# Mutations on helices 2 and 3 of a minibinder against an enterobacterial macro domain

The target is a macro domain-containing protein from Enterobacterales.

Target sequence: MSSLISYHIGDASIPIHNSTIIIHIVNNCGKWGEGFVISLSKRFPITKDSYLSWFKSGFNMGDVQFLSVDDENRIFVANMLAQNGIKKSVKDSKKYICYDSLENCLSEVSDFALKERLVVQLPMIGSGLGGGDWDTILFIIIKKLSYNKIRCHIFKLS

Starting design, an 86-residue minibinder and the first parent: MVQVSRKLRKLLEEAEEFAEMLEEGDAPEELRIEFEEFKVRAMEKVMYYYKKDGGKDKEALRQLIELFEALVEIDAAFDYVARRRR

Predicted structure:
């Protein structure tokens, strides 16, 4: 019997199953230069290009941009707008993740994943550069995804 | 927060009893009904304590996560056993 949440060591931008949506948090500043997004856009360049176009056309906290990045294997990416601002320095401890926006994003992800019959794959979102508390983020993940019986694969680099 | 921690631990122990009964391979309808009633009660407590504290008490938050994970996994386990027996 498979757990609804599985933990992995590795790069979350590498799909481990077909019919998968890779989800991650983007900022509202139009910045795509540090952290997980580097690996993601190296593998699927449309993710960065689409995010930058979305920023230019306008978006709101809590919005999600869904992208098909591999039609044959049914791989999707969700750019989840849940970070208000960017970390200024390594000593900056300010929280930039907005938990209410993350909840809204994950509600949309849940609806999309159920409709498209997808599993979810993600890095340790929001706790690094976003300054969030991982336990709080995990609670929200369970509430919005696991409670709806959506399987999640969470990736840690070490 | 000691009272909250004990209440959450008690709920987790109750959840573990359901998990043990499922490991024995038997999921009678009566057991599923009992679990559904327990799940409603436990989920109300999970949401109440999370909203009340807002995640400030790290130990309580970890206990809430543990209970929440147990509830969703046991619920999924009941579904799995029911499908395999049909």
């Amino acid at each position: 019997m498979s757990s609804l949440i599985s933990y992995h060591i590795g790069d979350a931008s590498i799909p481990i199953h077909n019919s998968t949506i890779i989800i991650h948090i983007v900022n509202n500043c139009g910045k795509w230069g540090e952290g997980f997004v580097i690996s993601l856009s190296k593998r699927f360049p449309i993710t960065k290009d689409s995010y930058l176009s979305w920023f230019k056309s306008g978006f709101n906290m809590g919005d999600v941009q869904f992208l098909s990045v591999d039609d044959e294997n049914r791989i999707f990416v969700a750019n989840m707008l849940a970070q208000n601002g960017i970390k200024k320095s390594v000593k900056d401890s300010k929280k930039y993740i907005c938990y209410d926006s993350l909840e809204n994003c994950l509600s949309e992800v849940s609806d999309f994943a159920l409709k498209e019959r997808l599993v979810v794959q993600l890095p340790m979102i929001g706790s690094g550069l976003g300054g969030g508390d991982w336990d709080t983020i995990l609670f929200i993940i369970i509430k919005k995804l696991s409670y709806n019986k959506i399987r999640c694969h969470i990736f840690k680099l070490s | 927060m000691v009272q909250v921690s004990r209440k959450l631990r008690k709920l987790l122990e109750e959840a573990e009893e359901f998990a043990e009964m499922l490991e024995e391979g038997d999921a009678p309808e009566e057991l599923r009904i009992e679990f559904e009633e327990f799940k409603v009660r436990a989920m109300e407590k999970v949401m109440y304590y999370y909203k009340k504290d807002g995640g400030k008490d790290k130990e309580a938050l970890r206990q809430l996560i543990e209970l929440f994970e147990a509830l969703v996994e046991i619920d999924a386990a009941f579904d799995y056993v029911a499908r395999r027996r049909r």

Every structure and every binding verdict below is computed from a scored model of the interface; nothing here is measured.

## Y50F, R62G, I65V and F68L

This variant changes Y50 on binder helix 2 and R62, I65 and F68 on helix 3. It comes out far behind the parent in the prediction, and the parent stays. In the parent, Y50 lies against target F139, R62 forms a salt bridge with D135, I65 touches D135, L138 and F139, and F68 covers F139, I142 and K143. The model finds no pose it trusts for the variant, so no new contacts can be read. Glycine cannot replace the charge of R62, a likely part of the loss, though the four mutations are not separated.

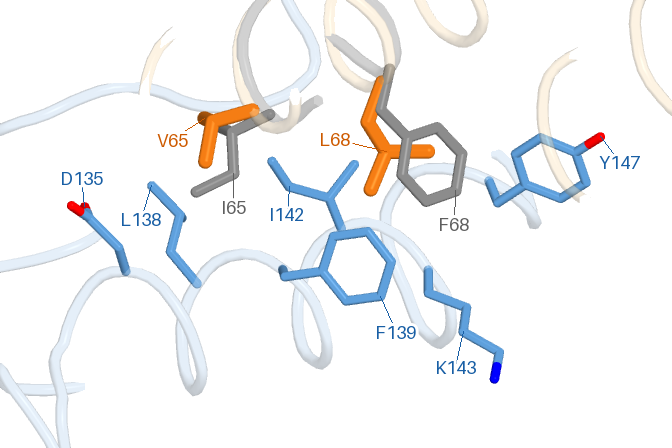
Close-up of F68L and I65V near target residues L138, F139 and I142, with the old side chains gray, the new ones orange and the target blue. Each close-up shows one of several predicted models, with close polar atoms joined by dashes; the text follows the consensus of the predictions, so the two can differ.

## L61S

The single mutation L61S, on helix 3, ranks far worse than the parent, which is retained. L61 rests against target D135 and T136. With serine there, the model no longer settles on a confident arrangement. Only this residue changes, so the predicted loss belongs to it. Serine is smaller and polar, and probably gives up the greasy contact that leucine supplies.

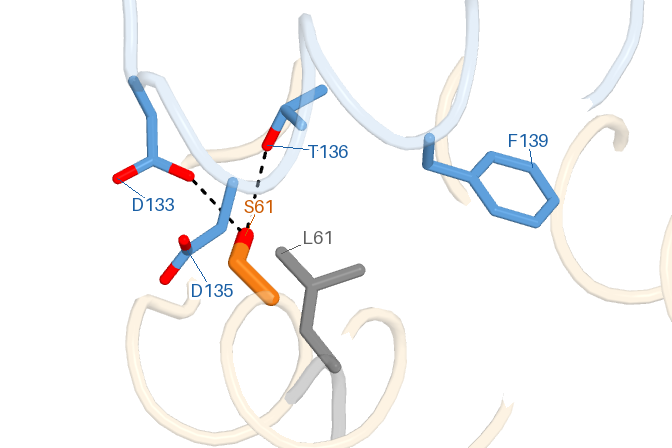
Close-up of L61S beside target residues D133, D135, T136 and F139.

## I65L, F68M and Y80A

With I65L, F68M and Y80A, all on helix 3, the modelled interface deteriorates plainly, and the parent is unchanged. L65 still touches D135, L138 and F139, and M68 still covers F139, I142 and K143. A80, however, loses the contact that Y80 makes with target M1. Two unmutated neighbors also lose ground: V72 no longer meets Y147, and E73 drops its hydrogen bond to the backbone of L4. These losses fit the lower rank, but the variant does not show which mutation causes them.

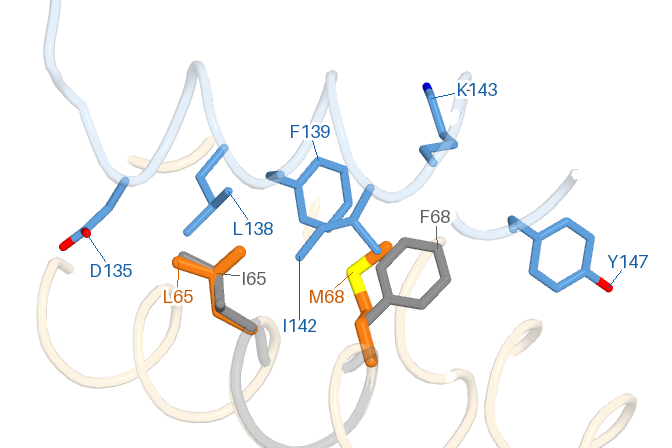
Close-up of I65L and F68M against target residues L138, F139, I142 and K143.

## L61V, E69R, D79Y and Y80L

Here four helix 3 residues change: L61V, E69R, D79Y and Y80L. The variant is far less likely to bind than the parent, by the model, and is not carried forward. In the parent, L61 meets D135 and T136, E69 lies against I142, D79 pairs with K149 and Y80 touches M1. No reliable pose emerges for the variant. Tyrosine cannot keep the salt bridge of D79 with K149, which may contribute, but the effects of the four mutations remain entangled.

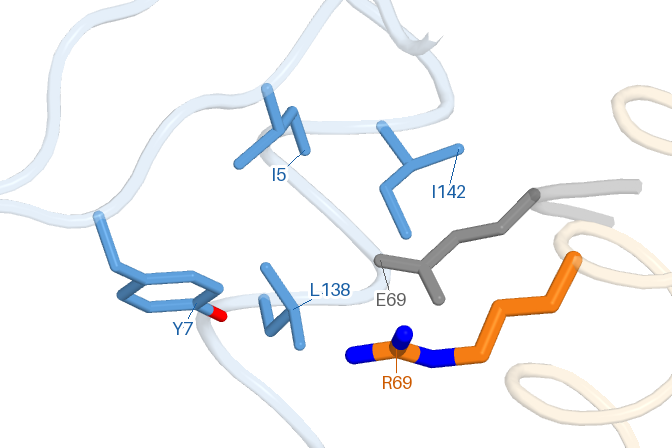
Close-up of E69R near target residues I5, Y7, L138 and I142.

## L61V, I65T, F68G and V72P

This variant combines L61V, I65T, F68G and V72P along helix 3. It ranks far below the parent, which stays in place. The original side chains cover a continuous run of the target: L61 on D135 and T136, I65 on D135, L138 and F139, F68 on F139, I142 and K143, and V72 on S146 and Y147. The model offers no confident pose in exchange. Much nonpolar surface disappears, and proline is poorly suited to the middle of a helix, so either effect could contribute.

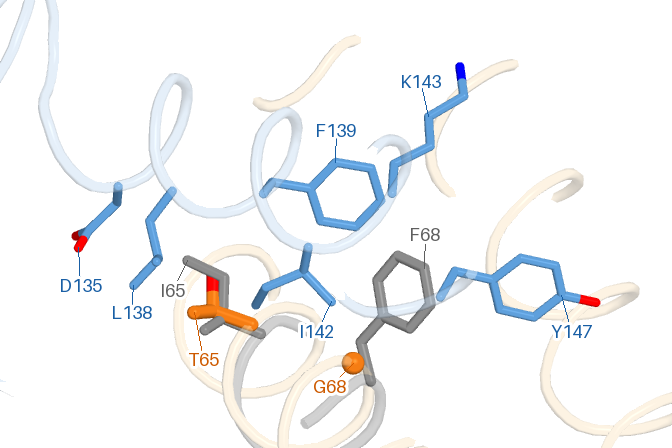
Close-up of I65T and F68G, laid onto the earlier design's pose, near target residues L138, F139, I142 and K143.

## E69L

The single mutation E69L, on helix 3, comes out ahead of the parent in the prediction and becomes the new parent. E69 lies against target I142; L69 instead rests on I5. Leucine probably suits this nonpolar neighborhood better than a charged glutamate. Elsewhere, A76 gains a contact with K149 while Y80 loses its contact with M1, so the predicted improvement comes despite a small loss.

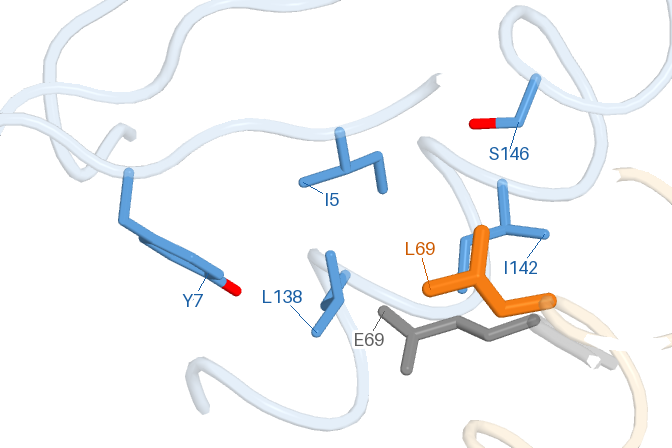
Close-up of E69L near target residues I5, L138, I142 and S146.

## L61F, L69M and A77D

Adding L61F, L69M and A77D to helix 3 leaves the prediction about level with the parent, so the parent is kept. F61 holds D135 and F139 and adds T136. M69 keeps I5 and adds I142, and D77 still touches M1. L64 now meets F139 and Y80 meets M1, while V72 loses L4. The extra contacts bring no predicted gain, and the contacts do not explain why.

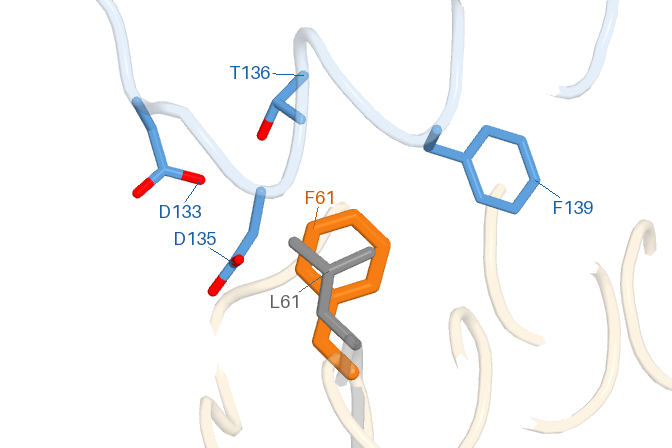
Close-up of L61F beside target residues D133, D135, T136 and F139.

## L64I

L64I, a lone mutation on helix 3, ranks far worse than the parent and is set aside. The local contact does not explain this: L64 only grazes target F139, whereas I64 presses against it more firmly. The recorded cost is next door, where L61 loses its own contact with F139. Isoleucine has the same size and greasiness as leucine but a different shape, so a disturbed fit is possible, though unproven.

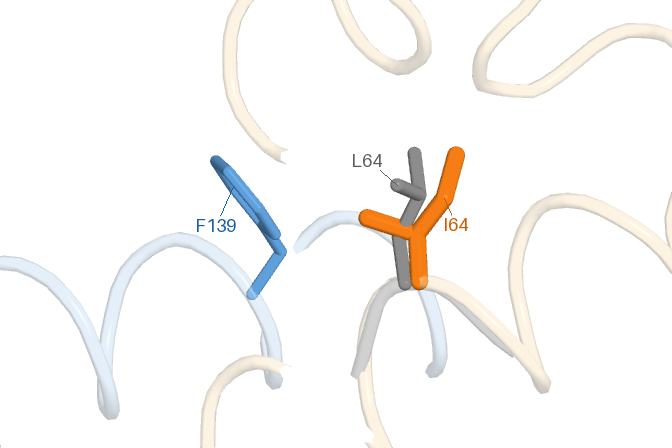
Close-up of L64I beside target residue F139.

## M47L, F68W, V72I and E73H

This variant carries M47L on helix 2 and F68W, V72I and E73H on helix 3. Its modelled interface deteriorates greatly, and the parent remains. Before the change, M47 meets F139, F68 covers F139, I142 and K143, and V72 touches L4, S146 and Y147. E73 contacts S3 and L4, with hydrogen bonds to S3 and to the backbone of L4. The model gives no trustworthy pose afterward. Tryptophan's larger bulk may be hard to fit, but no single mutation can be blamed.

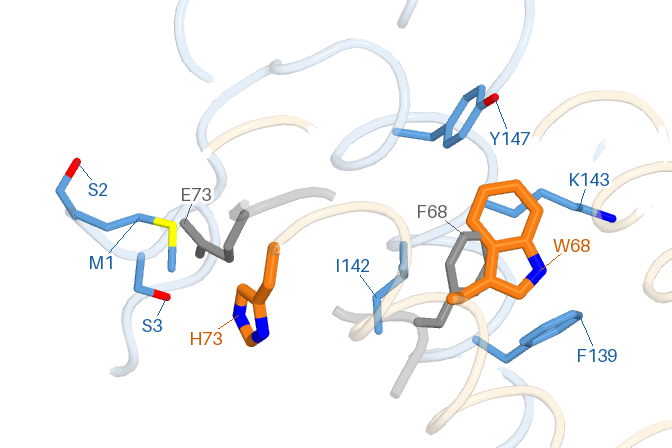
Close-up of E73H and F68W near target residues S2, S3, F139, I142 and K143.

## K39F

K39F, alone on helix 2, makes no real difference to the predicted rank, so the parent does not change. K39 has no lasting contact with the target, while F39 rests against Y147. An aromatic side chain is a natural companion for a tyrosine, yet this added contact earns no clear predicted benefit by itself.

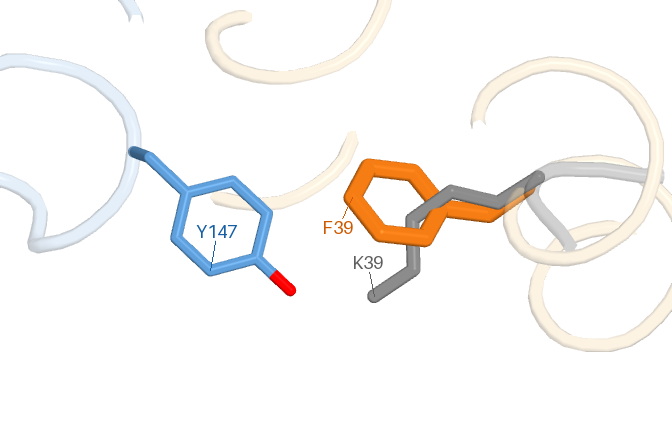
Close-up of K39F beside target residue Y147.

## M47I

The single helix 2 mutation M47I falls far behind the parent in the prediction and is not kept. M47 lies against target F139; I47 makes no lasting contact with the target. Both side chains are nonpolar, so greasiness alone is not enough here. Isoleucine is shorter and branched, and probably fails to reach as methionine does.

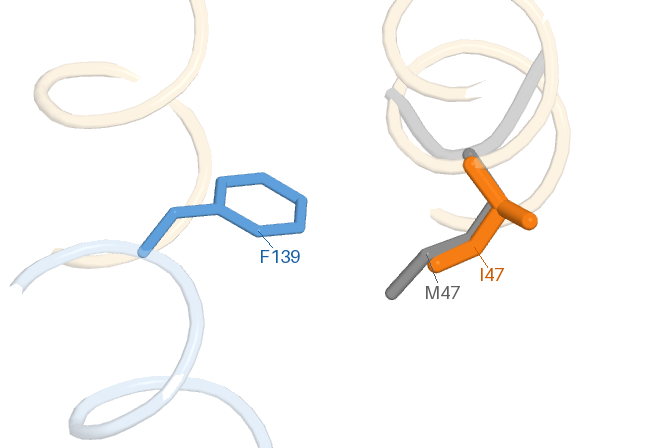
Close-up of M47I beside target residue F139.

## R62Y

R62Y, tested alone on helix 3, is far less likely to bind than the parent, by the model, and the parent stands. R62 forms a salt bridge with target D135, while Y62 has no steady partner on the target. Tyrosine is large but uncharged, so the likely cost is the lost charge pairing.

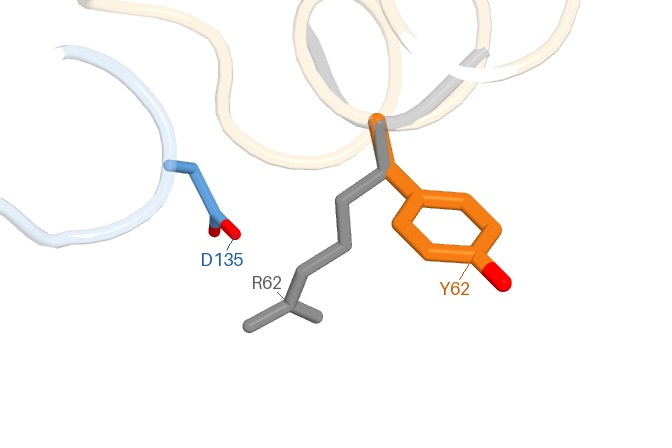
Close-up of R62Y beside target residue D135.

## K58R, F68M, V72A and E73N

This variant joins four helix 3 mutations: K58R, F68M, V72A and E73N. It ranks better than the parent and replaces it. R58 keeps the salt bridges with D133 and D135, and M68 keeps F139, I142 and K143. A72 still meets S146 and Y147 but gives up L4. N73 also lets go of its packing with L4, yet retains the hydrogen bonds to S3 and to the backbone of L4. K39 gains Y147 and L64 gains F139, while A76 loses K149. The key charged and polar links survive, but the credit cannot be divided among the four.

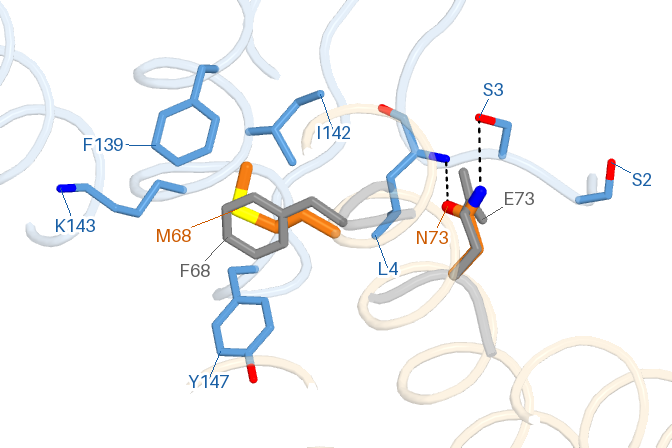
Close-up of E73N and F68M near target residues S3, L4, F139, I142 and K143.

## A19G, I65L and D75N

A19G on helix 1 is combined with I65L and D75N on helix 3. The variant ranks far below the parent, which is retained. Position 19 touches nothing on the target before or after, and L65 repeats the contacts of I65 with D135, L138 and F139. D75, by contrast, forms a salt bridge with K149, and N75 only skims Y147 and K149. Asparagine is neutral, so a lost charge pairing probably contributes. L61 and L64 also lose F139, and L69 loses I142.

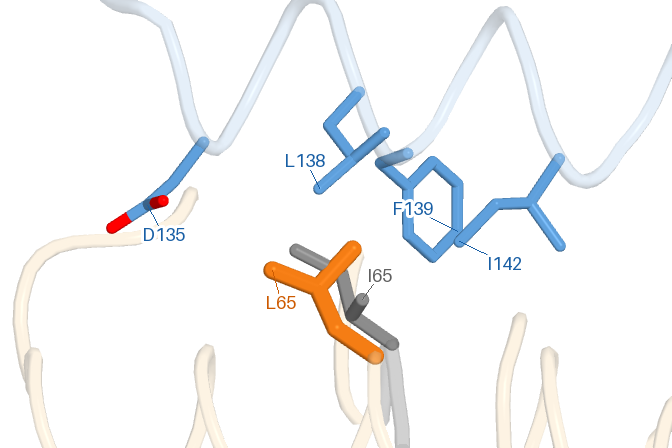
Close-up of I65L against target residues D135, L138, F139 and I142.

## R58I, M68F and D75A

With R58I, M68F and D75A, all on helix 3, the variant ranks plainly worse than the parent and is dropped. I58 still touches D135 but cannot form the salt bridges that R58 makes with D133 and D135. A75 likewise loses the pairing with K149. F68 keeps F139, I142 and K143 and adds Y147, L22 reaches M1, and R62 gains packing against D135. Those gains apparently do not offset the loss of two charged side chains.

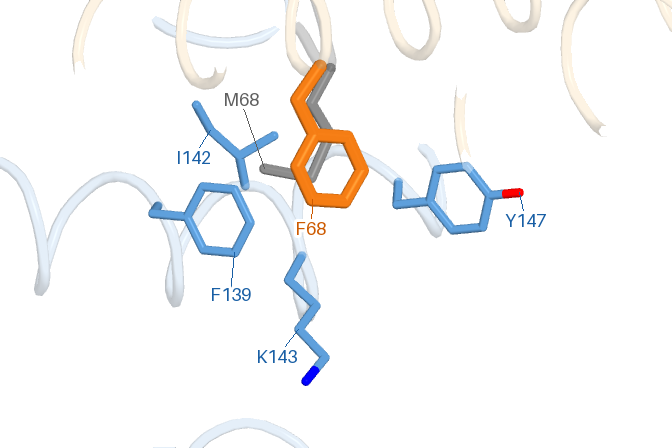
Close-up of M68F near target residues F139, I142, K143 and Y147.

## M43F, R62S, A72L and N73E

This variant places M43F on helix 2 and R62S, A72L and N73E on helix 3. It comes out far behind in the prediction, leaving the parent as it was. F43 keeps Y147 but loses K143. S62 has no steady contact in place of the salt bridge with D135. L72 still meets S146 and Y147, while E73 gives up its links to S3 and L4 and merely brushes M1. The backbone of M68 gains a hydrogen bond to Y147, but K39, L69 and D75 each lose a contact. The missing charge at position 62 is a probable contributor, not a proven sole cause.

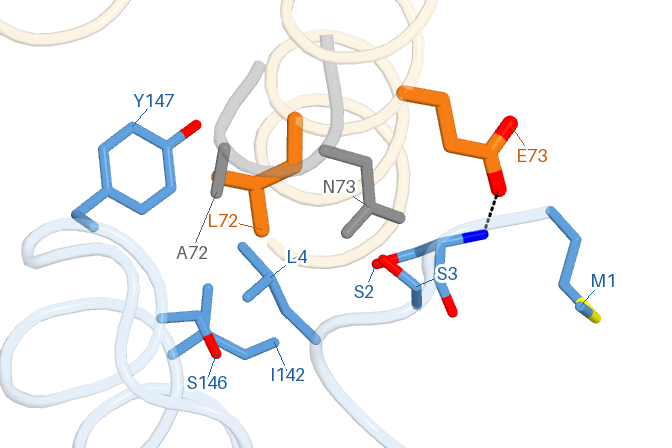
Close-up of A72L and N73E near target residues S3, L4, S146 and Y147.

## K39F, M47Q, M68Q and N73D

K39F and M47Q on helix 2 join M68Q and N73D on helix 3. The result is roughly a tie with the parent, which is kept. F39 loses the contact of K39 with Y147. Q47 exchanges packing against F139 and K143 for a hydrogen bond to K143. Q68 bonds to the backbone of F139 and touches F139, I142 and Y147, while D73 preserves every contact of N73. L69 loses I142. New polar links may compensate for lost nonpolar contact, giving no net change.

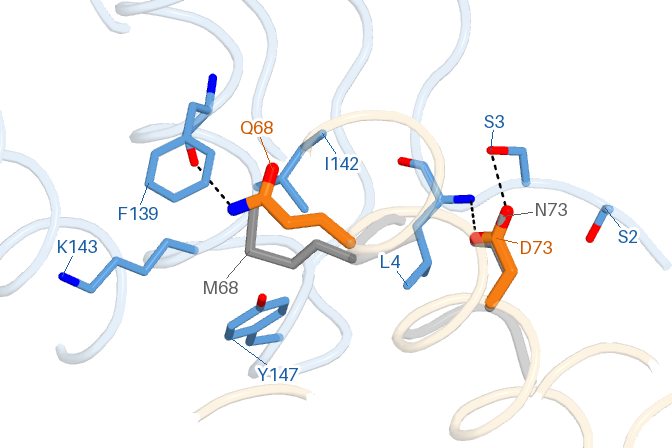
Close-up of M68Q and N73D near target residues S3, L4, F139, I142 and Y147.

## K39F, M43N and Q63M

K39F and M43N on helix 2 are paired with Q63M on helix 3. The modelled interface improves, and this variant becomes the parent. F39 keeps the contact of K39 with Y147. N43 gives up K143 but adds a hydrogen bond to Y147 while still resting against it. Position 63 has no steady target contact either way. A19 and L22 gain M1, and L69 loses I142. The new hydrogen bond is a plausible help, but the three mutations are not tested apart.

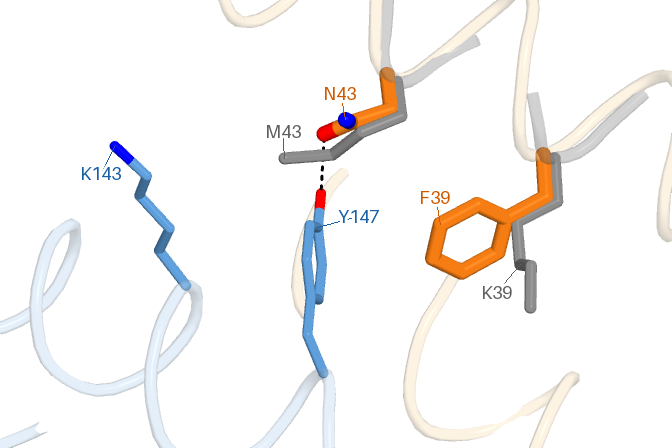
Close-up of M43N and K39F beside target residues K143 and Y147.

## The best design

The last variant is the best of the run, and is predicted to bind far better than the starting design. It differs from the start by K39F, M43N, K58R, Q63M, F68M, E69L, V72A and E73N.

Final sequence: MVQVSRKLRKLLEEAEEFAEMLEEGDAPEELRIEFEEFFVRANEKVMYYYKKDGGKDREALRMLIELMLALANIDAAFDYVARRRR

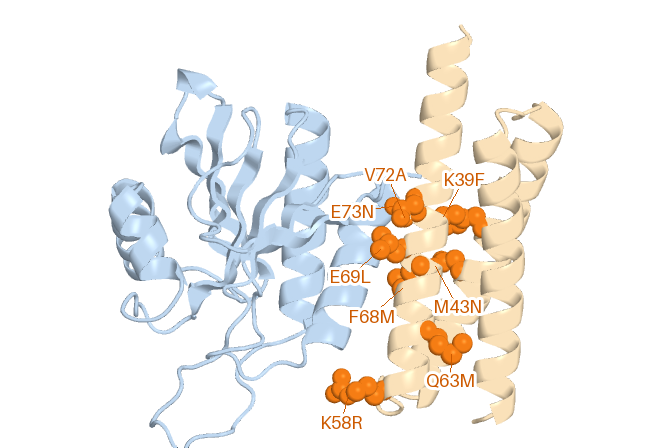
The whole final complex, with the target pale blue, the binder pale orange and the side chains that differ from the start shown as orange spheres.

## What this target wants from a binder

The predictions favor a nonpolar center flanked by well-placed charges. Around target F139, they favor leucine at binder positions 61 and 64: L61S and L64I each cost a great deal alone, although L61F is tolerated in company. Position 47 appears to want a long, unbranched side chain. Methionine serves, glutamine is tolerated in a combination, and isoleucine alone fares far worse. I65 is best left alone, since every variant that changes it ranks lower, though never in isolation. At 68, methionine appears in the best design and glutamine is tolerated in company, but no variant isolates either.

Charge matters at the edges. R62 should stay, to pair with D135; R62Y alone is heavily penalized. A basic residue at 58 suits D133 and D135, and acids at 75 and 79 suit K149, though the evidence for these three comes only from combinations.

Near target I5 and I142, position 69 favors a nonpolar side chain, as E69L shows alone. Position 73 does best with a small polar residue that bonds to S3 and the backbone of L4: asparagine is in the best design and aspartate is tolerated. Alanine at 72, and phenylalanine at 39 with asparagine at 43 facing Y147, are also favored, but only as parts of groups.

The predictions advise against removing the charge at 62, shrinking L61, or branching the side chains at 47 and 64. They also caution against counting contacts alone, because several variants gain contacts without ranking better.